Side-chain substitutions in a nanobody against a bacterial alpha/beta hydrolase

The site on this bacterial alpha/beta hydrolase poses a mixed chemical problem. Its helices and adjoining loops set nonpolar side chains among charged groups and exposed backbone, so a binder must cover greasy surface without stranding polar atoms. All structures and outcomes below are model predictions, not experimental results.

Target: MDQTIVIVPGIGNSGPDHWQSYWEAALPGAVRMAPASWDAPDLRDWMAALDEAVAQAATPPVLICHSLGCLLFAHWHAASTRVVRGVLLVAVPDPGGPRFPAVARAFANVPDGDFGGLPVLAIASSDDGYDPSGHGVAWASERGATPLLLGPRGHLNAEAGLAQWPEGRALFTAFAAGLRG

Starting nanobody: QVQLQESGGGLVQAGGSLRLSCAASGRTSSTNNMGWFRQAPGKEREFVATVRLSYDYTVYADFVKGRFTLSRDNAKNMVYLQMNSLKPEDTAVYYCGASEAKRLRTDPKYYDYWGQGTQVTVSS

In silico complex, binder last:
């Protein structure tokens, strides 16, 4: 069965060398959400963009989120009744950390919530400069995500040099196989 | 605890309008969601309109079809339901509900607090 997939980048979008872009090209039926600005993220606009992408999916999609996109998912999930099949959270940032971008301040205060039995896999890097204390993985786990800590992979972005990221793709494939659908 | 008090119900002719009000008081800081529900005789309570209070995003039941609008006055802890183009099938007791659920819900079972209800009767 074909999986509907929504790509949820972080601030600045994911350029052509980002693993999300390689996966989008390789995964049939994958679509990327389309907010008004990647560099001046507005929470209301980003929530609407994610909602639109999910609403247009033919069947409940799997969300593939990176960095600020992970916090977006939590905001959107709290406010939405729409169904998704599962969520991959990659490199959840620490919103209280020193490197959290000031322009994304509205994303920092995620309301009280949990994922309510929704399958969520949270992949983290041991040397992520946007989450040096491991706050992001702990935060996701407390909400019901399954945490997975990798060795040093930086922020799991294009600078990390992952390209197609075969390790991550294998982890996602195993996770997605369990979602049925 | 949270106390909810509805007002604004009454008898109205088909095609008419009513505005329901819900005042919330007490320990409201743990309340994440609020909404309007209704119950006609012999039927189960059903959602009409609900909102997650942290966001400006309202979910409406399909039968509303743009006729009802939920609005809020956060300074007064008030939630309203503007009901236009009323039909005889809208006749029901309307309840204000509040929920501590961590995600927006439309099923009444997720709502922890209820008002006493206000009767809306739409005559043909």
């Amino acid at each position: 069965m074909d999986q509907t997939i929504v790509i949820v980048p972080g601030i600045g979008n994911s350029g052509p060398d980002h693993w999300q872009s390689y996966w989008e090209a390789a995964l049939p039926g994958a679509v990327r959400m389309a907010p008004a600005s990647w560099d001046a993220p507005d929470l209301r606009d980003w929530m609407a963009a994610l909602d639109e992408a999910v609403a247009q999916a033919a069947t409940p999609p799997v969300l593939i989120c990176h960095s600020l996109g992970c916090l977006l998912f939590a905001h959107w999930h709290a406010a939405s009744t729409r169904v998704v099949r599962g969520v991959l959270l990659v490199a959840v940032p620490d919103p209280g950390g020193p490197r959290f971008p000031a322009v994304a301040r509205a994303f920092a205060n995620v309301p009280d919530g949990d994922f309510g039995g929704l399958p969520v896999l949270a992949i983290a890097s041991s040397d992520d400069g946007y989450d040096p204390s491991g706050h992001g993985v702990a935060w996701a786990s407390e909400r019901g995500a399954t945490p997975l800590l990798l060795g040093p992979r930086g922020h799991l972005n294009a600078e990390a040099g992952l390209a197609q990221w075969p390790e991550g793709r294998a982890l996602f494939t195993a996770f997605a196989a369990g979602l049925r659908g | 605890q949270v106390q909810l008090q509805e007002s604004g119900g009454g008898l109205v002719q088909a095609g008419g309008s009513l505005r329901l009000s819900c005042a919330a008081s007490g320990r409201t800081s743990s309340t994440n969601n609020m909404g309007w529900f209704r119950q006609a005789p012999g039927k189960e309570r059903e959602f009409v309109a609900t909102v997650r209070l942290s966001y400006d995003y309202t979910v409406y039941a399909d039968f509303v079809k743009g006729r009802f609008t939920l609005s809020r006055d956060n300074a007064k802890n008030m939630v309203y339901l503007q009901m236009n183009s009323l039909k005889p099938e809208d006749t029901a007791v309307y309840y204000c509900g509040a929920s501590e659920a961590k995600r927006l819900r439309t099923d009444p079972k997720y709502y922890d607090y209820w008002g006493q209800g206000t009767q809306v009767t739409v005559s043909s």

Numbering is sequential along each chain, not by an antibody scheme. Substitutions are always in the binder, and each mutant is built on and compared with the incumbent, the best design so far.

Mutant 1. With S54W/K102Y, the binder is predicted to bind the target far less avidly. In the incumbent, S54 (CDR2) grazes target P111, while K102 (CDR3) lies along target D112, G113 and D114 and forms a salt bridge with D112. The mutant cannot be placed reliably. Added bulk or lost charge could be responsible, and the starting design stays.

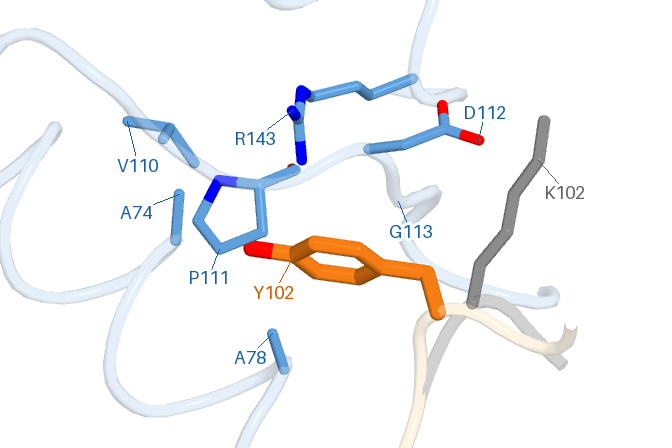
K102Y laid onto the incumbent's pose near target P111, D112 and G113, with the old side chain gray, the new one orange and the target blue. In every panel, a dashed line is a polar contact in that particular model; only those that persist from model to model count as bonds in the text.

Mutant 2. Binding-wise, D56W/V59T is predicted to be severely impaired. In CDR2, D56 holds target R44 by a salt bridge and a backbone hydrogen bond, and V59 just reaches target T81. Tryptophan cannot preserve the ion pair, but with two substitutions and no dependable pose the cause is unresolved.

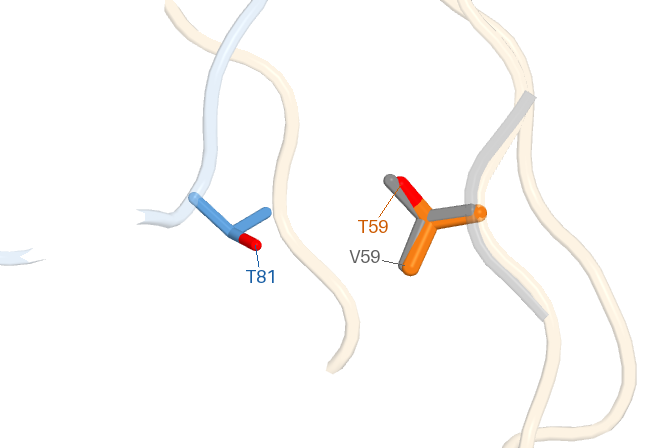
V59T laid onto the incumbent's pose beside target T81.

Mutant 3. All told, S54V is predicted to bind more weakly. Valine replaces a small hydroxyl with a branched nonpolar group, and the binder's placement becomes uncertain. The serine's marginal contact with target P111 does little to explain this, though the loop may prefer a small or polar residue here.

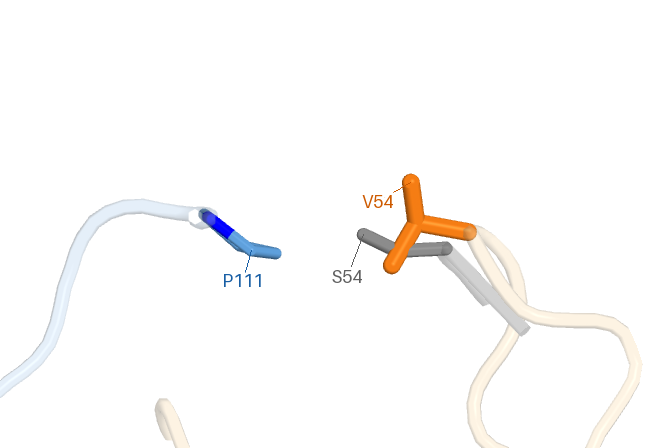
S54V beside target P111.

Mutant 4. One would expect K102R/R103M to bind far more weakly than the incumbent. R103 in CDR3 hydrogen-bonds to the target backbone at H77, S80 and R82, and to the H77 side chain. Methionine cannot donate such bonds, while arginine at 102 keeps the charge facing target D112 but changes its shape. No credible complex emerges to separate these effects.

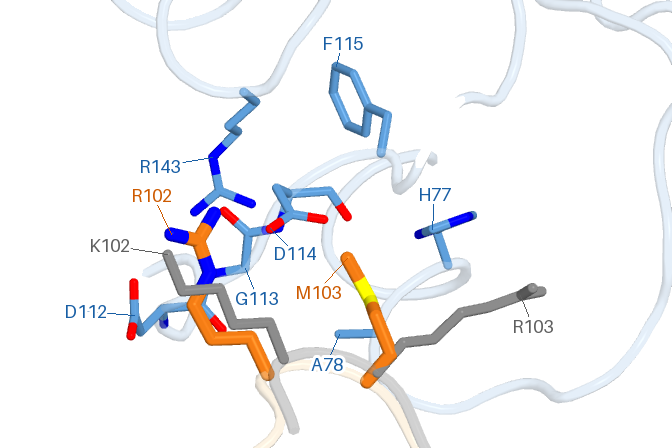
K102R/R103M laid onto the incumbent's pose near target H77, A78, D112 and G113.

Mutant 5. With Y57W/R103K, the binder is expected to bind far more avidly. Y57 in CDR2 rests only against target A79, whereas W57 also covers R44, M47, A48 and D51. K103 keeps the hydrogen bonds to the target backbone at H77 and S80, but gives up those to R82 and the H77 side chain. Binder R52 also loses its bond to the target D112 backbone. The broad indole plausibly outweighs these losses, although neither substitution is tested alone. This mutant becomes the incumbent.

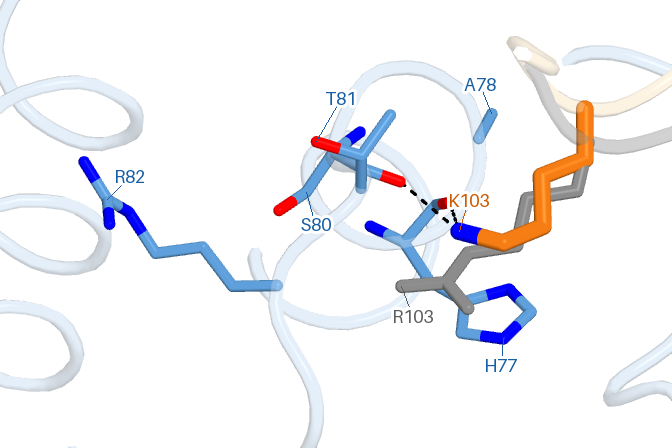
R103K near target H77, A78, S80, T81 and R82.

Mutant 6. The modelled binding of D56L/L104F is badly impaired. D56 now only brushes target R44. L104 in CDR3 sits against target A79 and T81 and shares a backbone hydrogen bond with A78. A phenyl ring might crowd that close approach, but the pose is unreliable and the loss of the aspartate may also contribute.

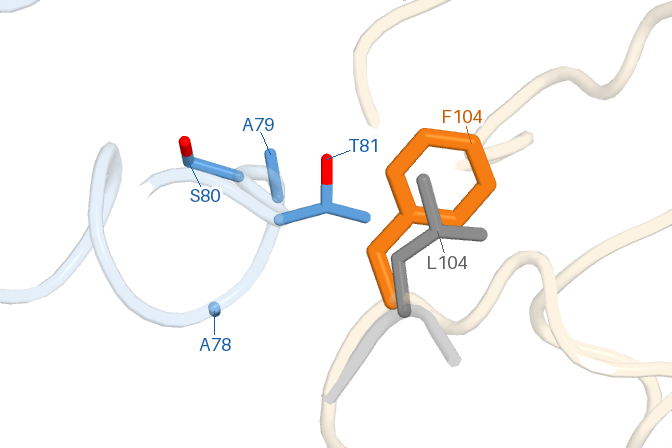
L104F near target A78, A79, S80 and T81.

Mutant 7. Overall, W57V/V59Q is predicted to bind much more weakly. V57 retains only target A79, losing R44, M47, A48 and D51, and Q59 hardly reaches the target T81 that valine rested against. Both positions cover less surface, which suggests that nonpolar coverage here is valuable.

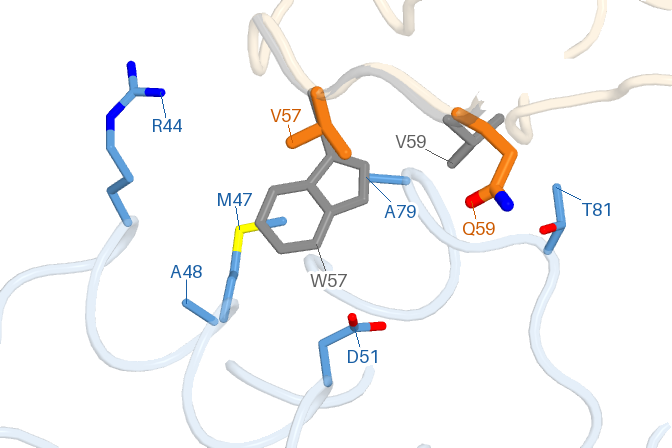
W57V/V59Q near target R44, M47, A48, D51, A79 and T81.

Mutant 8. R52N would be expected to bind more weakly than the incumbent. R52 in CDR2 leans on target A79, while the shorter asparagine only skims A78 and A79. Binder K102 also loses contact with target G113. Position 52 probably needs enough reach to cover the alanine surface.

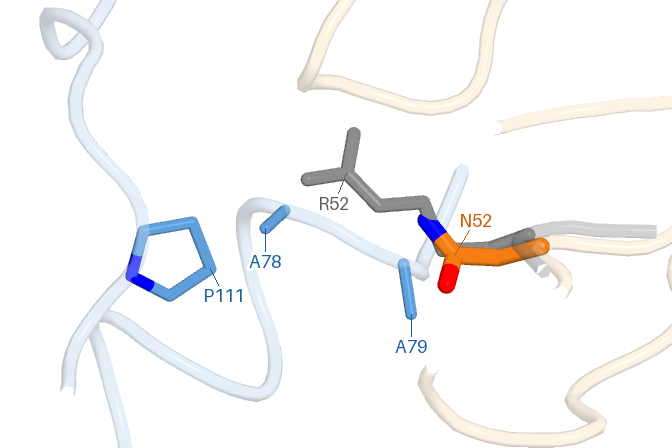
R52N near target A78, A79 and P111.

Mutant 9. With W57Y/K102R, the binder is predicted to hold the target far less avidly. The pair removes the indole spanning target M47 and its neighbors, and puts a larger cation beside target D112 and G113. Lost coverage is a reasonable suspect, but the model finds no trustworthy arrangement to support it.

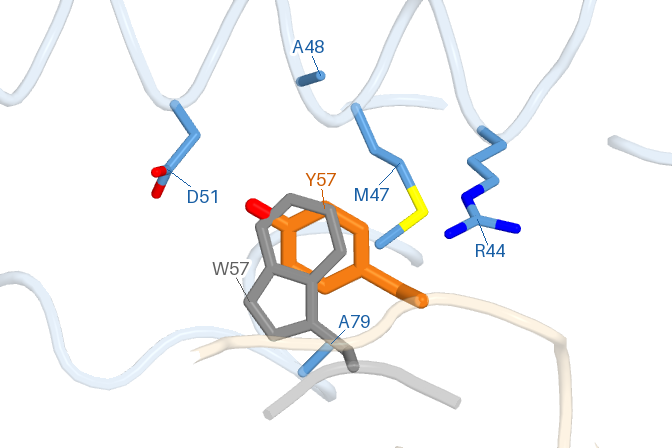
W57Y near target R44, M47, A48, D51 and A79.

Mutant 10. In predicted binding, W57Y/L104I is heavily impaired. The ring facing target M47 again shrinks, and isoleucine moves a branch next to the backbone that bonds to target A78. The pose is undetermined. Every mutant so far that removes W57 fares poorly, though each carries a second substitution.

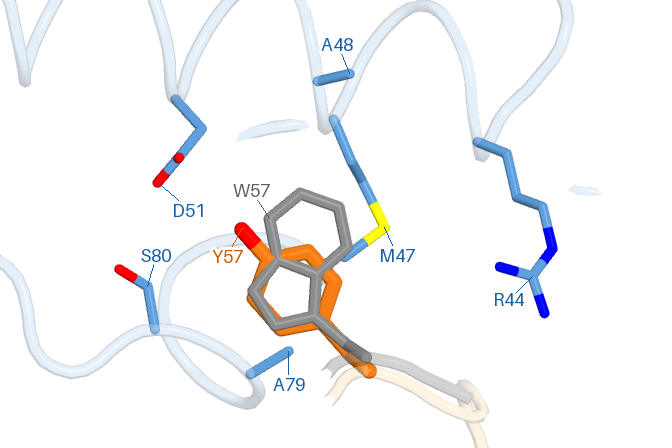
W57Y near target R44, M47, A48, D51, A79 and S80.

Mutant 11. On balance, R52K/Y55F is predicted to bind much more weakly. Y55 in CDR2 nestles among target L43, M47, H75, A79 and P111 and hydrogen-bonds to H75. Phenylalanine keeps the ring but lacks the hydroxyl, and lysine slims the side chain over target A79. Either could matter, and no convincing pose is obtained.

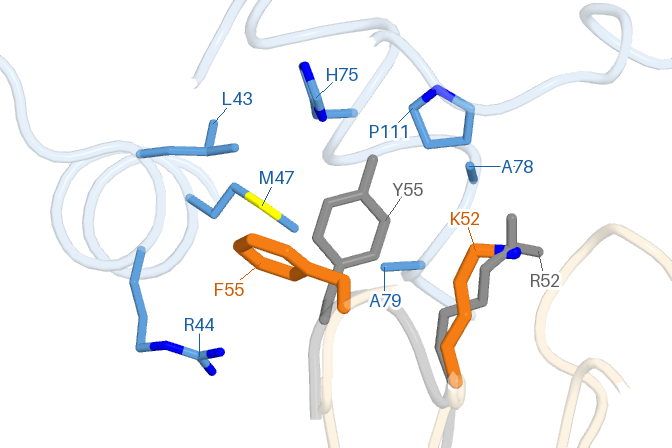
R52K/Y55F near target L43, M47, H75, A79 and P111.

Mutant 12. One would expect Y55E/K103P to bind far less tightly than the incumbent. Glutamate brings a charge to the largely nonpolar surroundings of binder Y55. Proline restricts CDR3 and removes the amine that bonds to the target backbone at H77 and S80. Both seem costly, and the binder has no well-defined position.

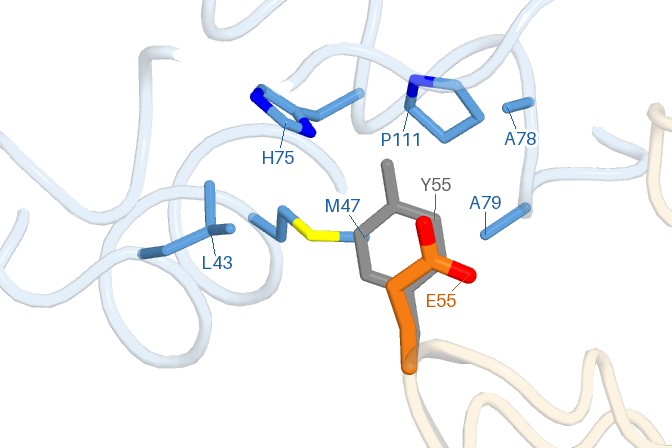
Y55E laid onto the incumbent's pose near target L43, M47, H75, A79 and P111.

Mutant 13. With T106K, the binder is predicted to bind more avidly. T106 in CDR3 scarcely meets target T81, whereas lysine lies against it. No new salt bridge appears, so the benefit probably comes from the longer aliphatic chain. K106 is carried forward.

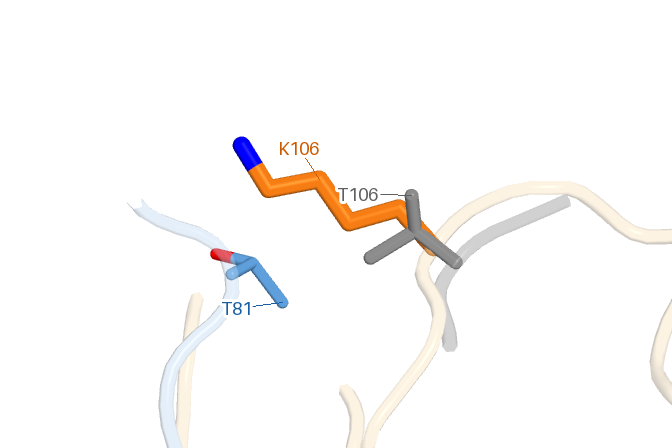
T106K beside target T81.

Mutant 14. Binding-wise, R52Y/K102Y is predicted to be improved. Y52 covers target A78 as well as A79. Y102 stays against target D112 but loses the salt bridge and the G113 contact. Elsewhere, binder V59 gains contact with target T81 as L104 loses it. A flat ring may suit the alanines, though the credit cannot be divided. K102Y also appears in mutant 1, so its effect may depend on the accompanying residues. Both tyrosines enter the incumbent.

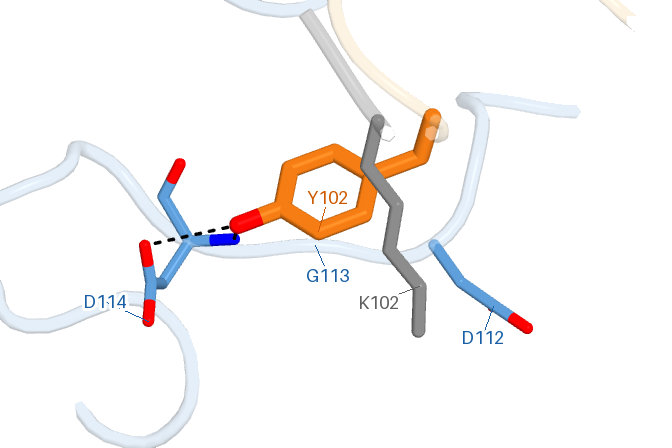
K102Y near target D112, G113 and D114.

Mutant 15. All told, L104Y is predicted to bind much more weakly. Leucine fits against target A79 while its backbone bonds to A78, and with tyrosine no secure pose is found. This single substitution suggests that a rigid aromatic ring fits poorly here, consistent with mutant 6.

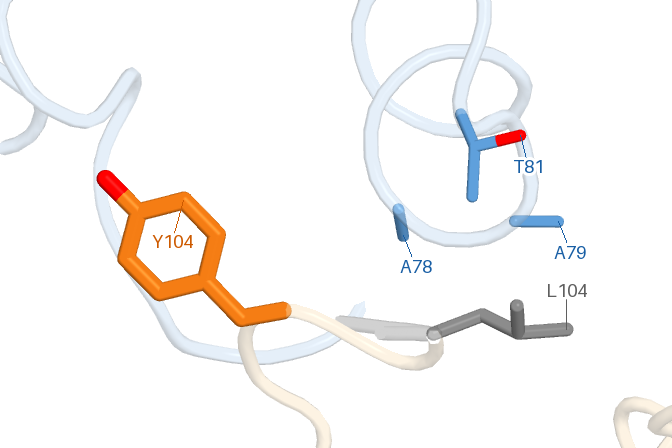
L104Y laid onto the incumbent's pose near target A78, A79 and T81.

Mutant 16. L104I is expected to bind more weakly than the incumbent. Isoleucine keeps the bond to target A78 and the A79 contact, and adds S80. Binder W57 gains a hydrogen bond to the target A79 backbone, while V59 leaves T81. These contacts do not explain the decline, but leucine's particular shape may matter.

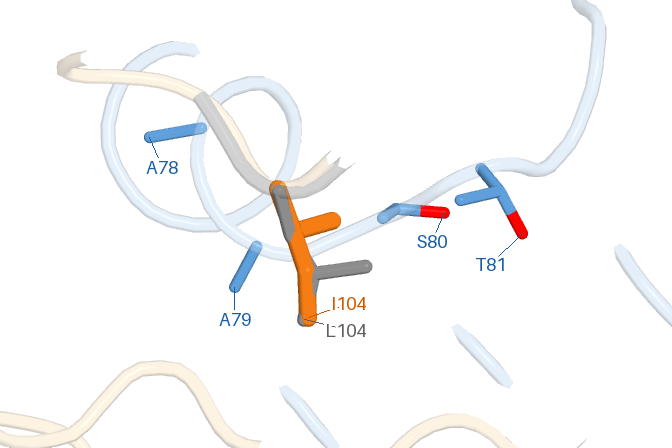
L104I near target A78, A79, S80 and T81.

Mutant 17. With Y55E/L104F, the binder is expected to bind far less avidly. Y55, which now also makes a backbone hydrogen bond to target R44, gives way to a carboxylate, and a ring replaces the leucine at target A79. The model cannot settle on a complex. Each substitution also appears in an earlier mutant predicted to be weaker, but neither is isolated.

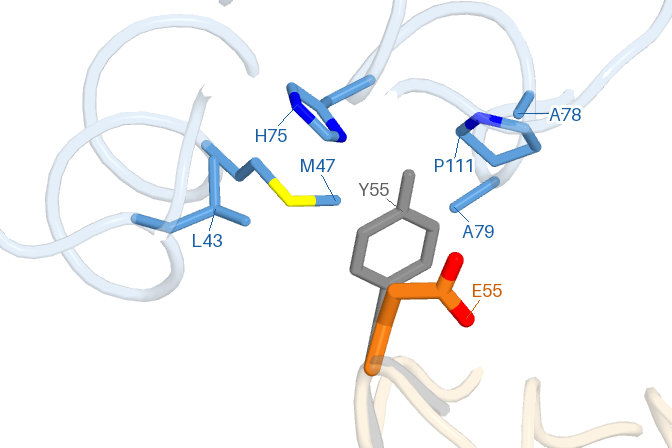
Y55E laid onto the incumbent's pose near target L43, M47, H75, A79 and P111.

Mutant 18. The computed binding of Y55L is greatly impaired. The binder adopts a different pose, with L55 against target M47, D51, A79 and S80. The tyrosine's contacts with target L43, H75 and P111 disappear, as do the hydrogen bonds to H75 and R44. Hydrophobicity alone seems insufficient to anchor this position.

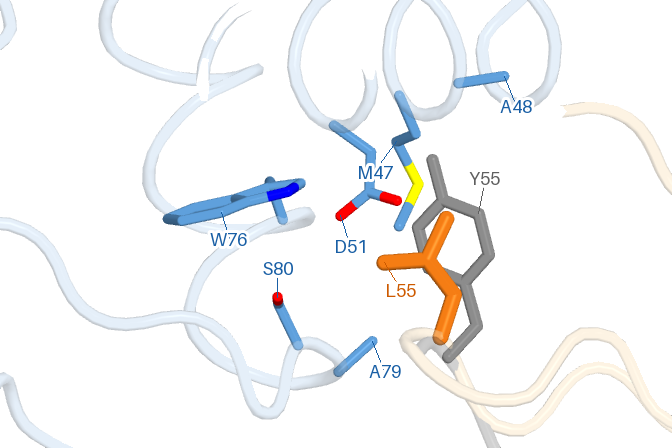
Y55L near target M47, D51, A79 and S80, with the previous binder laid onto the new pose.

The best design overall is mutant 14, which carries R52Y/Y57W/K102Y/R103K/T106K. It is predicted to bind far more strongly than the starting nanobody, with a confidently modelled interface.

Final sequence: QVQLQESGGGLVQAGGSLRLSCAASGRTSSTNNMGWFRQAPGKEREFVATVYLSYDWTVYADFVKGRFTLSRDNAKNMVYLQMNSLKPEDTAVYYCGASEAYKLRKDPKYYDYWGQGTQVTVSS

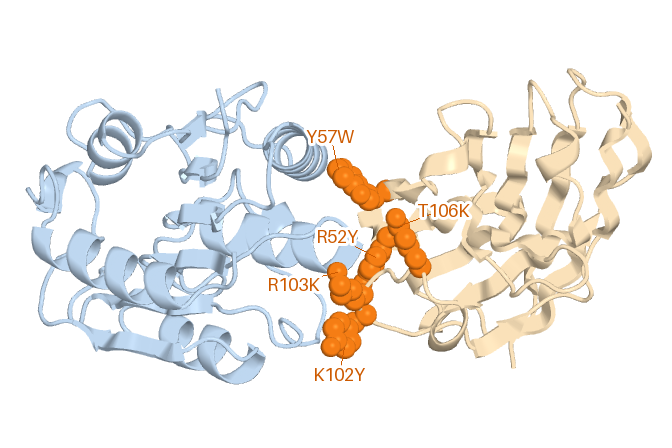
The final complex, with the target pale blue, the binder pale orange and the side chains that differ from the start as orange spheres.

For this target, the predictions favor an aromatic CDR2. Binder Y55 supplies a ring among target L43, M47, A79 and P111 and a hydrogen bond to H75, W57 spreads across target M47, A48, D51 and A79, and Y52 covers target A78 and A79. In CDR3, they favor a hydrogen-bond donor such as K103 for the target backbone at H77 and S80, and leucine at 104 beside the backbone bond to target A78. Binder V59 and the long chain of K106 cover target T81, and Y102 can face target D112 without a salt bridge.

The predictions most directly disfavor valine at binder position 54, asparagine at 52, leucine at 55, and tyrosine or isoleucine at 104. On evidence from paired substitutions only, they also argue against shrinking W57, placing phenylalanine or a charge at 55, and removing the donor at 103.